# Reading a nanobody interface with FabG, mutant by mutant

The target is FabG, the 3-oxoacyl-[acyl-carrier-protein] reductase: MPHVRELFDLSGRVAVVTGGSRGLGLEIAEGLGEAGARVVVAARRAQWLGPAEEHLRARGIEVAAVACDVADPEQARRLVQVAVDRFGRLDVLVNNAGVSWGAPLEEMPLERWRQVLDVNLTGTFLVTQAAVPVMKAAGWGRIVNVASVAGLVGSPAEILDAVGYAASKGGVVALTRDLAVKLAPFGITVNAVAPGFFPTRMSEKLLERVGDRVVSRVPMGRLGREGDLKGVVVFLASEAARYVTGQVLAVDGGSTAV

The starting binder is a nanobody (VHH): QWQLVESGGGLVQAGGSLRLSCTASGFDFDLLDRAWYRQTAGNEREWVAFITSFNKKYYAKSVKGRFTISRDNAKNTVYLQMNSLKPEDTAVYYCATQAYDTKHWEEKDYWGQGTPVTVSS

Folding the sequences together gives this model.
């Protein structure tokens, strides 16, 4: 039986993180790399890929950066191919790419609704569809989908008025459970994290205006911050989670437990 | 009314120096990640430097050792000190950030209008 610390070791693994150039995605990519993985970070807009690659490389992490619109089937396939071509394998897929767009229900444009579903839900499907044959051939895989508490519970409009985002993340939860069952025979686990509010760029002034409303709904009395998510994703990506599949883990300071 | 405003560009001889500024105003956030890009005629924008809200600094290979990024949080301003300038540094320099727009709960990219830099031989 391996030491418990060895169960979290990702040395020799290759991880793809979509939406990995900024925010939670970059934190996740960093955590996987700190645990020993080689990392491919993907983002639709190239302007943040250079900074992300340098950030990770400065920490000693072997990294490749790829421009990828996850809602484009060809680009989703190409992303997986880069991992295989550059690093010879793909073991961990983190589906974190996503967009939000909000308005009151009666004012929500259909095209914005479709855009959000297409990126968040269809994009998760497309990259997973591309990655699964590689994982099946290896007999080992970890898929971690980044959902949201907005896909688990409703939100007051003053907190988040983005019905398409909520629907898309609810779809990711359902997809997580269904694929976990279907892929379990192949040594592939499929789980989701559901972050609460993780404002990556909030100022003290912004927190005074908006944060008090949000924080009052969080039993731990604070928003998520840098470092709060990467350990959970490393766990779900590791041997420590080998009997964990189909699960949705809220990382939200208790906000959905009340 | 969100704005990124670049300043400090101009004409300089090879080997000279310039300091660019990027001031953010109208944002709900005081501390923003900021990136500098540059664009030459007929080419795509090229990443130059990046500073995080936590003051971590990163540089493209072509400018590492010659350019320094810094921030003054009291003025919500990011600077790019450009030393040992070469003719190939001639470009329009753009400041960029990504910020959360609470009107539509949307993460958006914001760009300044650019400041031209010309490095003569």
């Amino acid at each position: 039986m391996p030491h418990v610390r060895e169960l979290f070791d990702l040395s020799g693994r290759v991880a793809v993180v979509t939406g990995g150039s900024r925010g939670l995605g970059l934190e996740i990519a960093e955590g996987l790399g700190e645990a020993g993985a080689r990392v491919v970070v993907a983002a639709r807009r190239a302007q943040w890929l250079g900074p992300a690659e340098e950030h990770l490389r400065a920490r000693g992490i072997e990294v490749a950066a790829v421009a990828c619109d996850v809602a484009d089937p060809e680009q989703a396939r190409r992303l997986v191919q880069v991992a295989v071509d550059r690093f010879g394998r793909l073991d961990v897929l983190v589906n974190n790419a996503g967009v939000s767009w909000g308005a009151p229900l009666e004012e929500m444009p259909l095209e914005r609704w479709r855009q959000v579903l297409d990126v968040n839900l269809t994009g998760t499907f497309l990259v997973t569809q591309a990655a699964v044959p590689v994982m099946k051939a290896a007999g080992w895989g970890r898929i971690v989908n980044v959902a949201s508490v907005a896909g688990l519970v409703g939100s007051p409009a003053e907190i988040l008025d983005a019905v398409g985002y909520a629907a898309s993340k609810g779809g990711v939860v359902a997809l997580t459970r269904d694929l976990a069952v279907k892929l379990a025979p192949f040594g592939i686990t499929v789980n989701a994290v559901a972050p609460g509010f993780f404002p990556t760029r909030m100022s003290e002034k912004l927190l005074e205006r908006v944060g008090d409303r949000v924080v009052s709904r969080v039993p731990m009395g604070r928003l998520g911050r840098e470092g709060d998510l990467k350990g959970v994703v490393v766990f779900l990506a590791s041997e420590a989670a080998r009997y964990v599949t189909g699960q949705v883990l809220a990382v939200d300071g208790g906000s959905t437990a009340v | 009314q969100w704005q990124l405003v670049e300043s400090g560009g101009g004409l300089v001889q090879a080997g000279g120096s310039l300091r660019l500024s990027c001031t953010a105003s109208g944002f709900d956030f005081d501390l923003l990640d900021r990136a500098w890009y540059r664009q030459t005629a007929g080419n795509e924008r090229e990443w130059v430097a990046f500073i995080t809200s936590f003051n971590k600094k990163y540089y493209a290979k072509s400018v590492k050792g010659r350019f320094t990024i810094s921030r003054d949080n009291a003025k919500n301003t990011v600077y790019l000190q450009m030393n040992s300038l070469k003719p190939e540094d001639t470009a329009v320099y753009y400041c960029a950030t990504q910020a959360y727009d609470t009107k539509h709960w949307e993460e958006k990219d914001y760009w300044g209008q650019g400041t031209p830099v010309t490095v003569s031989s």

The site on FabG includes four loop arginines (R22, R44, R45 and R201), a helix carrying Q47, W48, P51 and E54, loops at S100–A103 and A157–D161, and a helical patch with K205, L206 and R209. Numbering runs sequentially along each chain and follows no antibody scheme.

Nothing here is measured: structures and outcomes alike are computed. Each mutant is made from the best design so far and compared with it.

## 1. What does Y100H do in CDR3?

Prediction: Y100H is expected to be damaging. The binder's Y100 only grazes target S100, and the histidine mutant cannot be placed on FabG with confidence. So faint a contact does not explain the loss. Tyrosine stays.

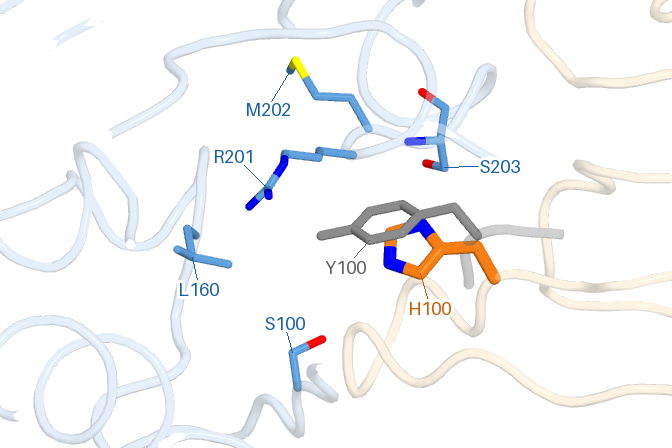
Y100H near target S100, M202 and S203, with the old side chain gray, the new one orange and target residues blue. In every panel, a dashed line is a polar contact in that particular model; only those that persist from model to model count as bonds in the text.

## 2. How does W105G affect the interface?

Prediction: With W105G, the modelled interface deteriorates. In CDR3, W105 rests against target G102, L160 and D161, hydrogen-bonds to the backbone of I159, and bonds to S100 through its own backbone. The mutant has no reliable pose. Glycine removes the whole side chain and makes a loop more flexible, and either effect could contribute, so W105 is kept.

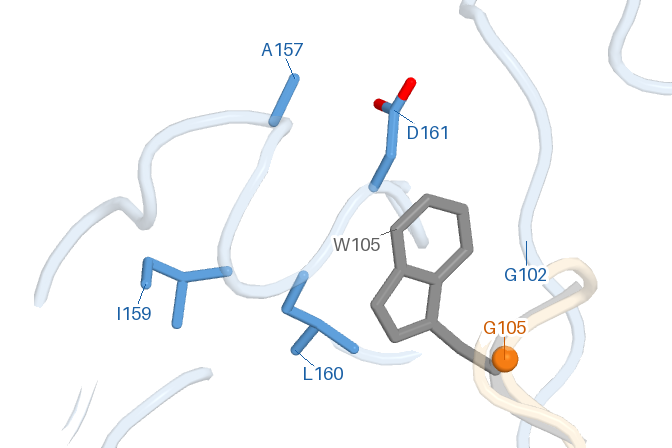
W105G laid onto the earlier pose, with target G102, I159, L160 and D161.

## 3. What follows from Y59E/E107D?

Prediction: Y59E/E107D is predicted to bind more weakly. Y59 in CDR2 just brushes target E54, as E107 in CDR3 does target R22. The mutant's placement is uncertain. A new acid near E54 might be repelled, or the shorter aspartate might fall short of R22, but the two effects cannot be separated. Neither substitution is kept.

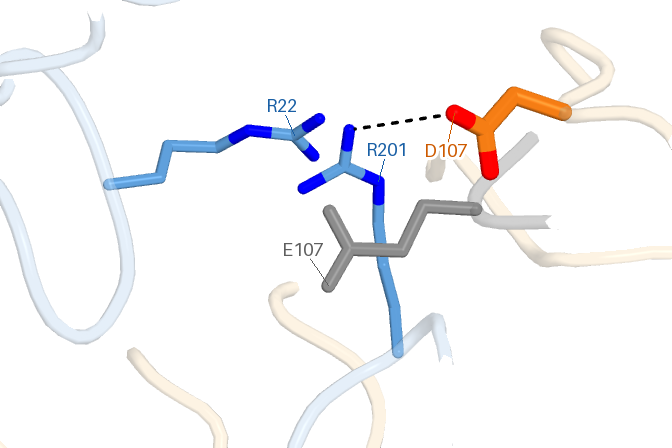
The E107D substitution beside target R22 and R201.

## 4. Does L31Q make a difference?

Prediction: L31Q leaves computed affinity about the same. Leucine at this CDR1 position makes only glancing contact with target R201. Glutamine settles against target E204, while the binder's D28 also comes close to that acid. The new packing and the charge repulsion may cancel. The starting design remains the best so far.

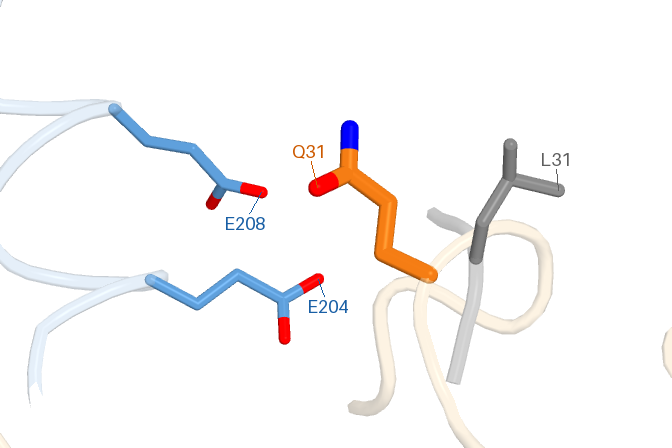
L31Q with target E204 and E208.

## 5. What happens when D33K reverses a charge?

Prediction: Modelled affinity decreases with D33K. In CDR1, D33 lies against target R201 and forms a salt bridge with it. The lysine mutant yields no trustworthy pose, but a likely reason is that it replaces an attractive pair with two positive charges. Aspartate stays.

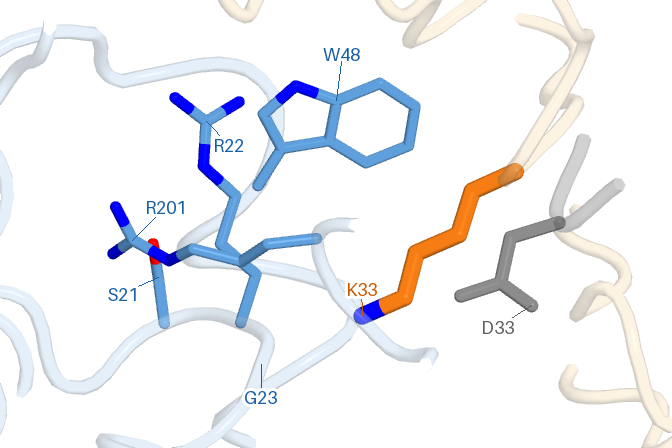
D33K among target R22, W48 and R201.

## 6. How does Q98I fare?

Prediction: Q98I is predicted to be advantageous. Q98 in CDR3 sits against target R22 and W48 and hydrogen-bonds to R22. Isoleucine gives up that bond but still touches both residues. This suggests that a compact nonpolar group suits the tryptophan ring and the arginine's hydrocarbon stem well enough to outweigh a lost polar contact. The Q98I mutant becomes the best design so far.

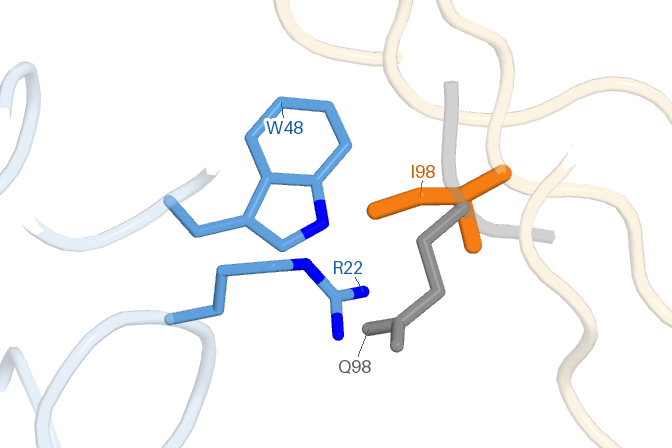
Q98I next to target R22 and W48.

## 7. What does T102I change?

Prediction: T102I is expected to be tolerated, with essentially no change in binding. T102 in CDR3 contacts target L206, and the larger isoleucine reaches K205 on the same helix as well. The added contact brings no clear benefit in this design, so threonine is retained.

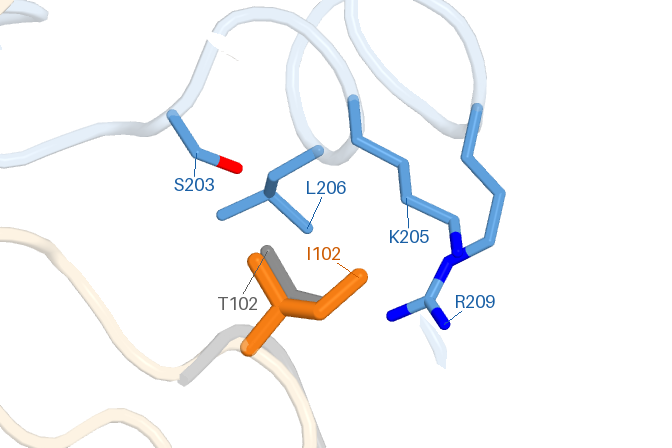
T102I with target S203, K205, L206 and R209.

## 8. What is the effect of E107R?

Prediction: E107R sharply lowers predicted affinity. In the design carrying Q98I, the binder's E107 forms a salt bridge with target R22. No dependable pose emerges for the mutant. Arginine would remove that pairing and bring positive charge into an arginine-rich patch, which plausibly accounts for the loss. E107 stays.

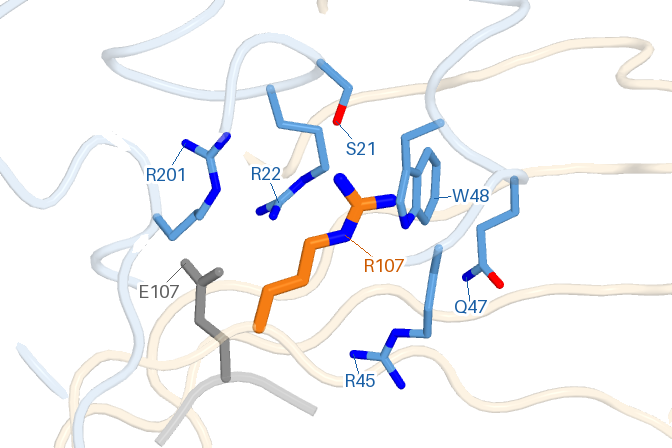
E107R laid onto the earlier pose, near target R22, R45 and R201.

## 9. How do the substitutions in D33Y/E107D act together?

Prediction: D33Y/E107D is predicted to be highly damaging. In the best design so far, D33 forms salt bridges with target R22 and R201, and E107 also pairs with R22. Tyrosine removes one charge, while aspartate shortens the reach of the other. A disrupted charge network is a reasonable guess, but the mutant's pose is unresolved and neither substitution can be blamed alone. Both are dropped.

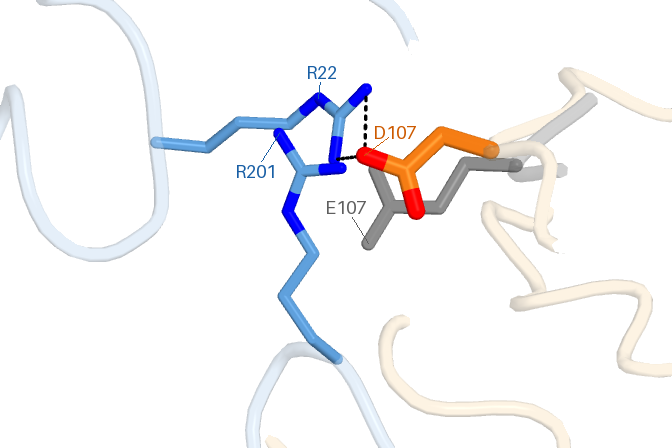
E107D from the double mutant, with target R22 and R201.

## 10. What comes of D109T?

Prediction: The modelled interface deteriorates greatly with D109T. D109 in CDR3 lies against target R45, forms a salt bridge with it, and hydrogen-bonds to Q47 and W48. The mutant cannot be positioned reliably. Threonine can still make hydrogen bonds, but its neutral hydroxyl is probably a poor replacement for a carboxylate beside arginine. D109 is kept.

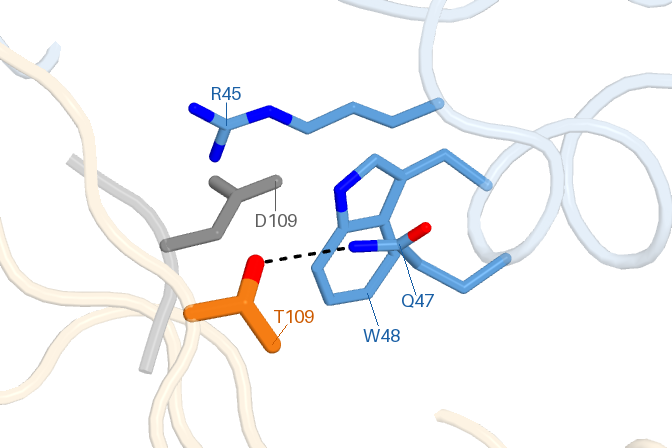
D109T beside target R45, Q47 and W48.

## 11. How does the interface respond to W105M?

Prediction: Computed affinity is lower with W105M. Methionine preserves the backbone bond to target S100 and the packing against G102, L160 and D161, but loses both the packing and the hydrogen bond at I159. Elsewhere, binder D33 loses its salt bridge to target R22, and binder E106 its hydrogen bond to target W101. Taken with W105G, this suggests that the loop favors tryptophan's broad ring and NH donor. W105 stays.

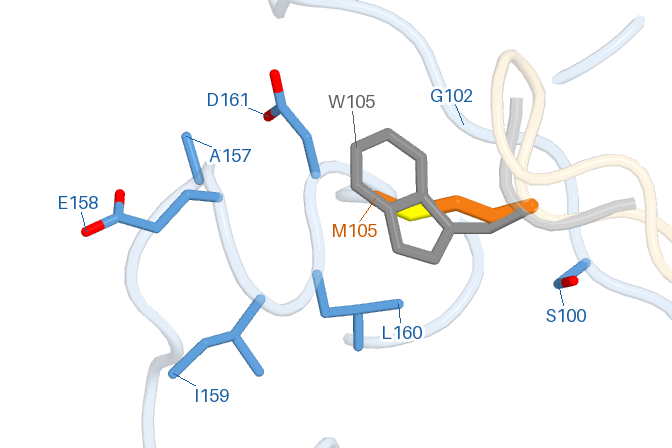
W105M with target S100, G102 and the A157–D161 loop.

## 12. What does H104D do?

Prediction: H104D is predicted to bind far more weakly. H104 in CDR3 leans on target W101, and its backbone hydrogen-bonds to that of G102. The mutant's binding mode is uncertain. Aspartate could in principle keep the backbone bond, so the likelier cause is the exchange of a ring for a small charged group beside tryptophan. Histidine is retained.

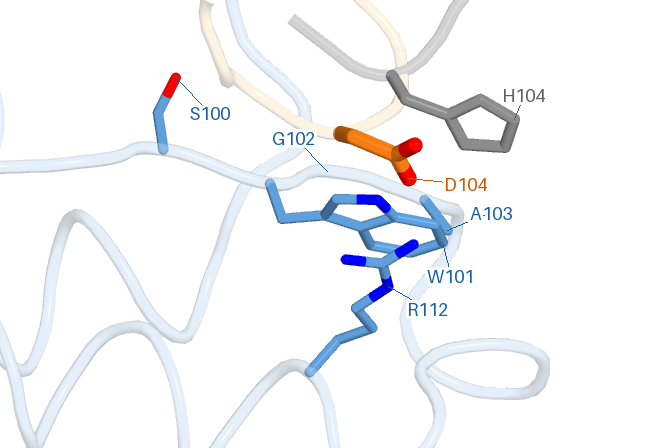
H104D laid onto the earlier pose, with target W101, G102 and R112.

## 13. What happens with L31D/R34M in CDR1?

Prediction: With L31D/R34M, the modelled interface improves greatly. Neither L31 nor R34 has a steady target contact beforehand. M34 has none either, and D31 sits near the like charge of target E204, so the local contacts do not explain the gain.

The pose shifts, however. Binder D33 gains packing against target W48, and framework W47 against target A46. Framework Y37 trades its hydrogen bond to the backbone of target Q47 for one to the side chain. Meanwhile, D33 loses its salt bridge to target R22, and binder A35 leaves target W48. The benefit may come from this reseating, though neither substitution can be credited alone. Both join Q98I in the best design so far.

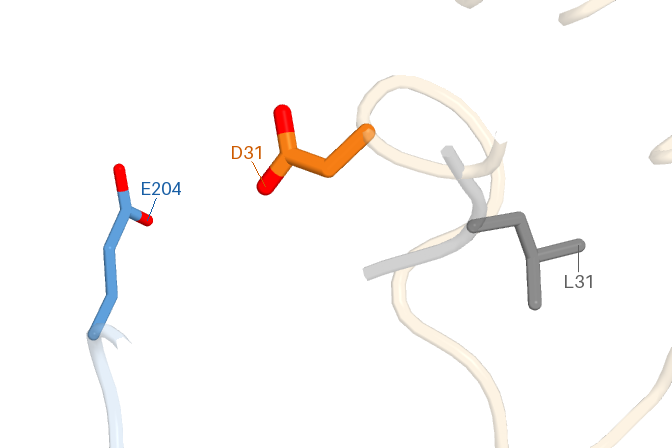
L31D near target E204, with the old binder laid onto the new pose.

## 14. What does T102I do in this background?

Prediction: This time, T102I increases predicted affinity. T102 now touches both K205 and L206 of the target, and isoleucine extends the contact to R209. Lysine and arginine have long hydrocarbon stems that can pack against a nonpolar group. The shifted pose may be what brings R209 within reach, which would explain why the same substitution is neutral in mutant 7. T102I is carried forward.

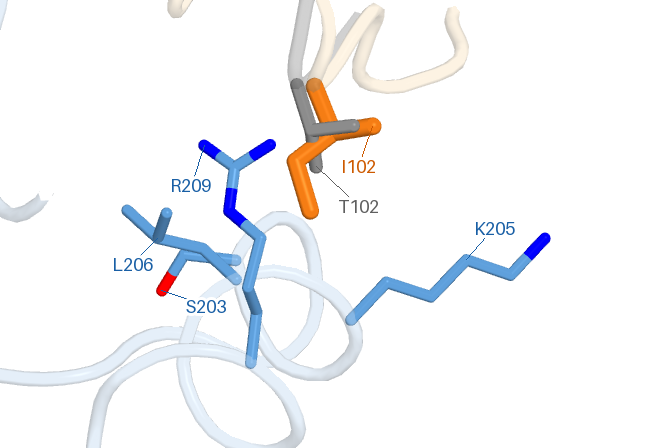
T102I alongside target K205, L206 and R209.

## 15. How does H104M compare?

Prediction: H104M is expected to be severely damaging. Here H104 nestles against target W101 and G102 and keeps its backbone bond to G102. Methionine gives no convincing pose. Since an acid and a flexible nonpolar chain both fare badly, histidine's flat, polar ring may be what matters. H104 stays.

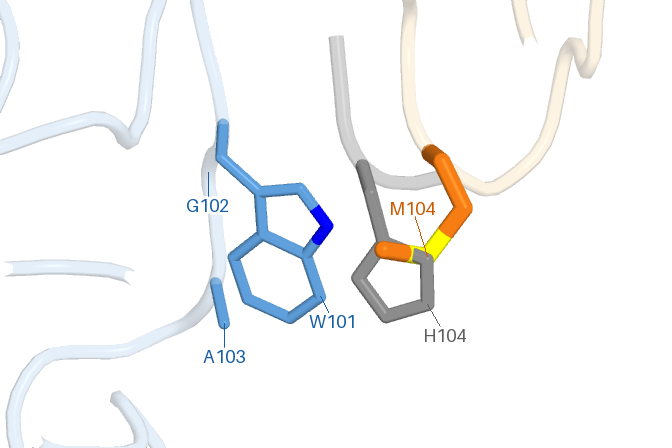
H104M laid onto the earlier pose, with target W101, G102 and A103.

## 16. What results from D31I/I98W?

Prediction: Modelled affinity is much lower for D31I/I98W. The backbone of D31 hydrogen-bonds to target R201, whereas I31 only rests against it. I98 contacts target R45 and M202, while W98 meets R22, W48 and T200 instead. Binder A35 also loses its contact with target Q47, and binder D109 its salt bridge with target R44. The bulky tryptophan may displace its neighbors, but removing D31 could matter as much. Neither substitution is kept.

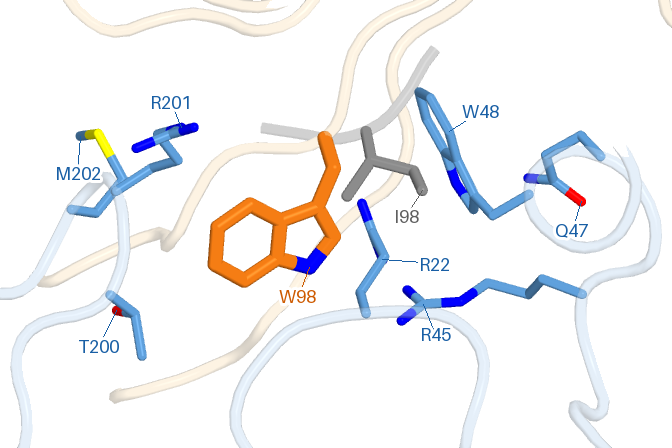
I98W among target R22, R45, W48, T200 and M202.

## What FabG wants from a binder

The best design overall carries L31D/R34M/Q98I/T102I. Its interface is modelled with confidence, and it is predicted to bind far more tightly than the start.

Its sequence is: QWQLVESGGGLVQAGGSLRLSCTASGFDFDDLDMAWYRQTAGNEREWVAFITSFNKKYYAKSVKGRFTISRDNAKNTVYLQMNSLKPEDTAVYYCATIAYDIKHWEEKDYWGQGTPVTVSS

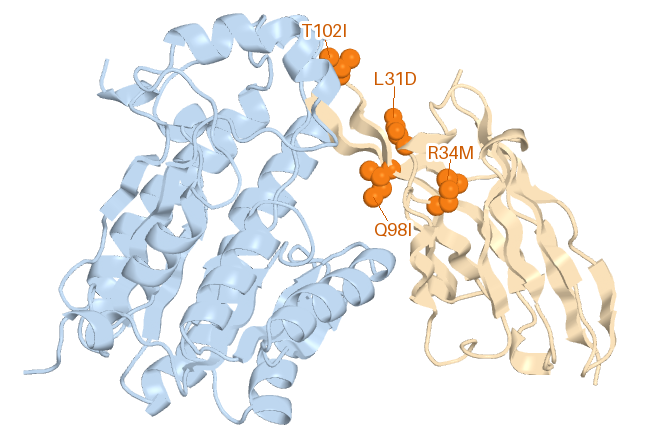
The final complex, with FabG pale blue, the nanobody pale orange and the side chains that differ from the start as orange spheres.

The predictions favor acidic side chains facing FabG's arginines. In the final design, binder E107 pairs with target R22 and R45, and binder D109 with R44 and R45. Aspartate is also the preferred residue tried at binder position 33, although it ends up against target W48 without a salt bridge.

They also favor rings at binder positions 104 and 105: histidine against target W101 and G102, and tryptophan against the I159–D161 loop. Isoleucine suits position 98, near target R45 and M202, and in the final pose position 102, along the K205–R209 helix. Binder D31 and M34 are favored as a pair, for reasons the contacts leave open. The binder's aromatic Y37, W47, F50 and Y58 cover the target's A46–E54 helix, though no mutant tests them.

The predictions argue against positive charge at binder positions 33 and 107, removing the acid at 109, and replacing H104 or W105. Y100H is also disfavored, as is tryptophan at 98 when combined with D31I.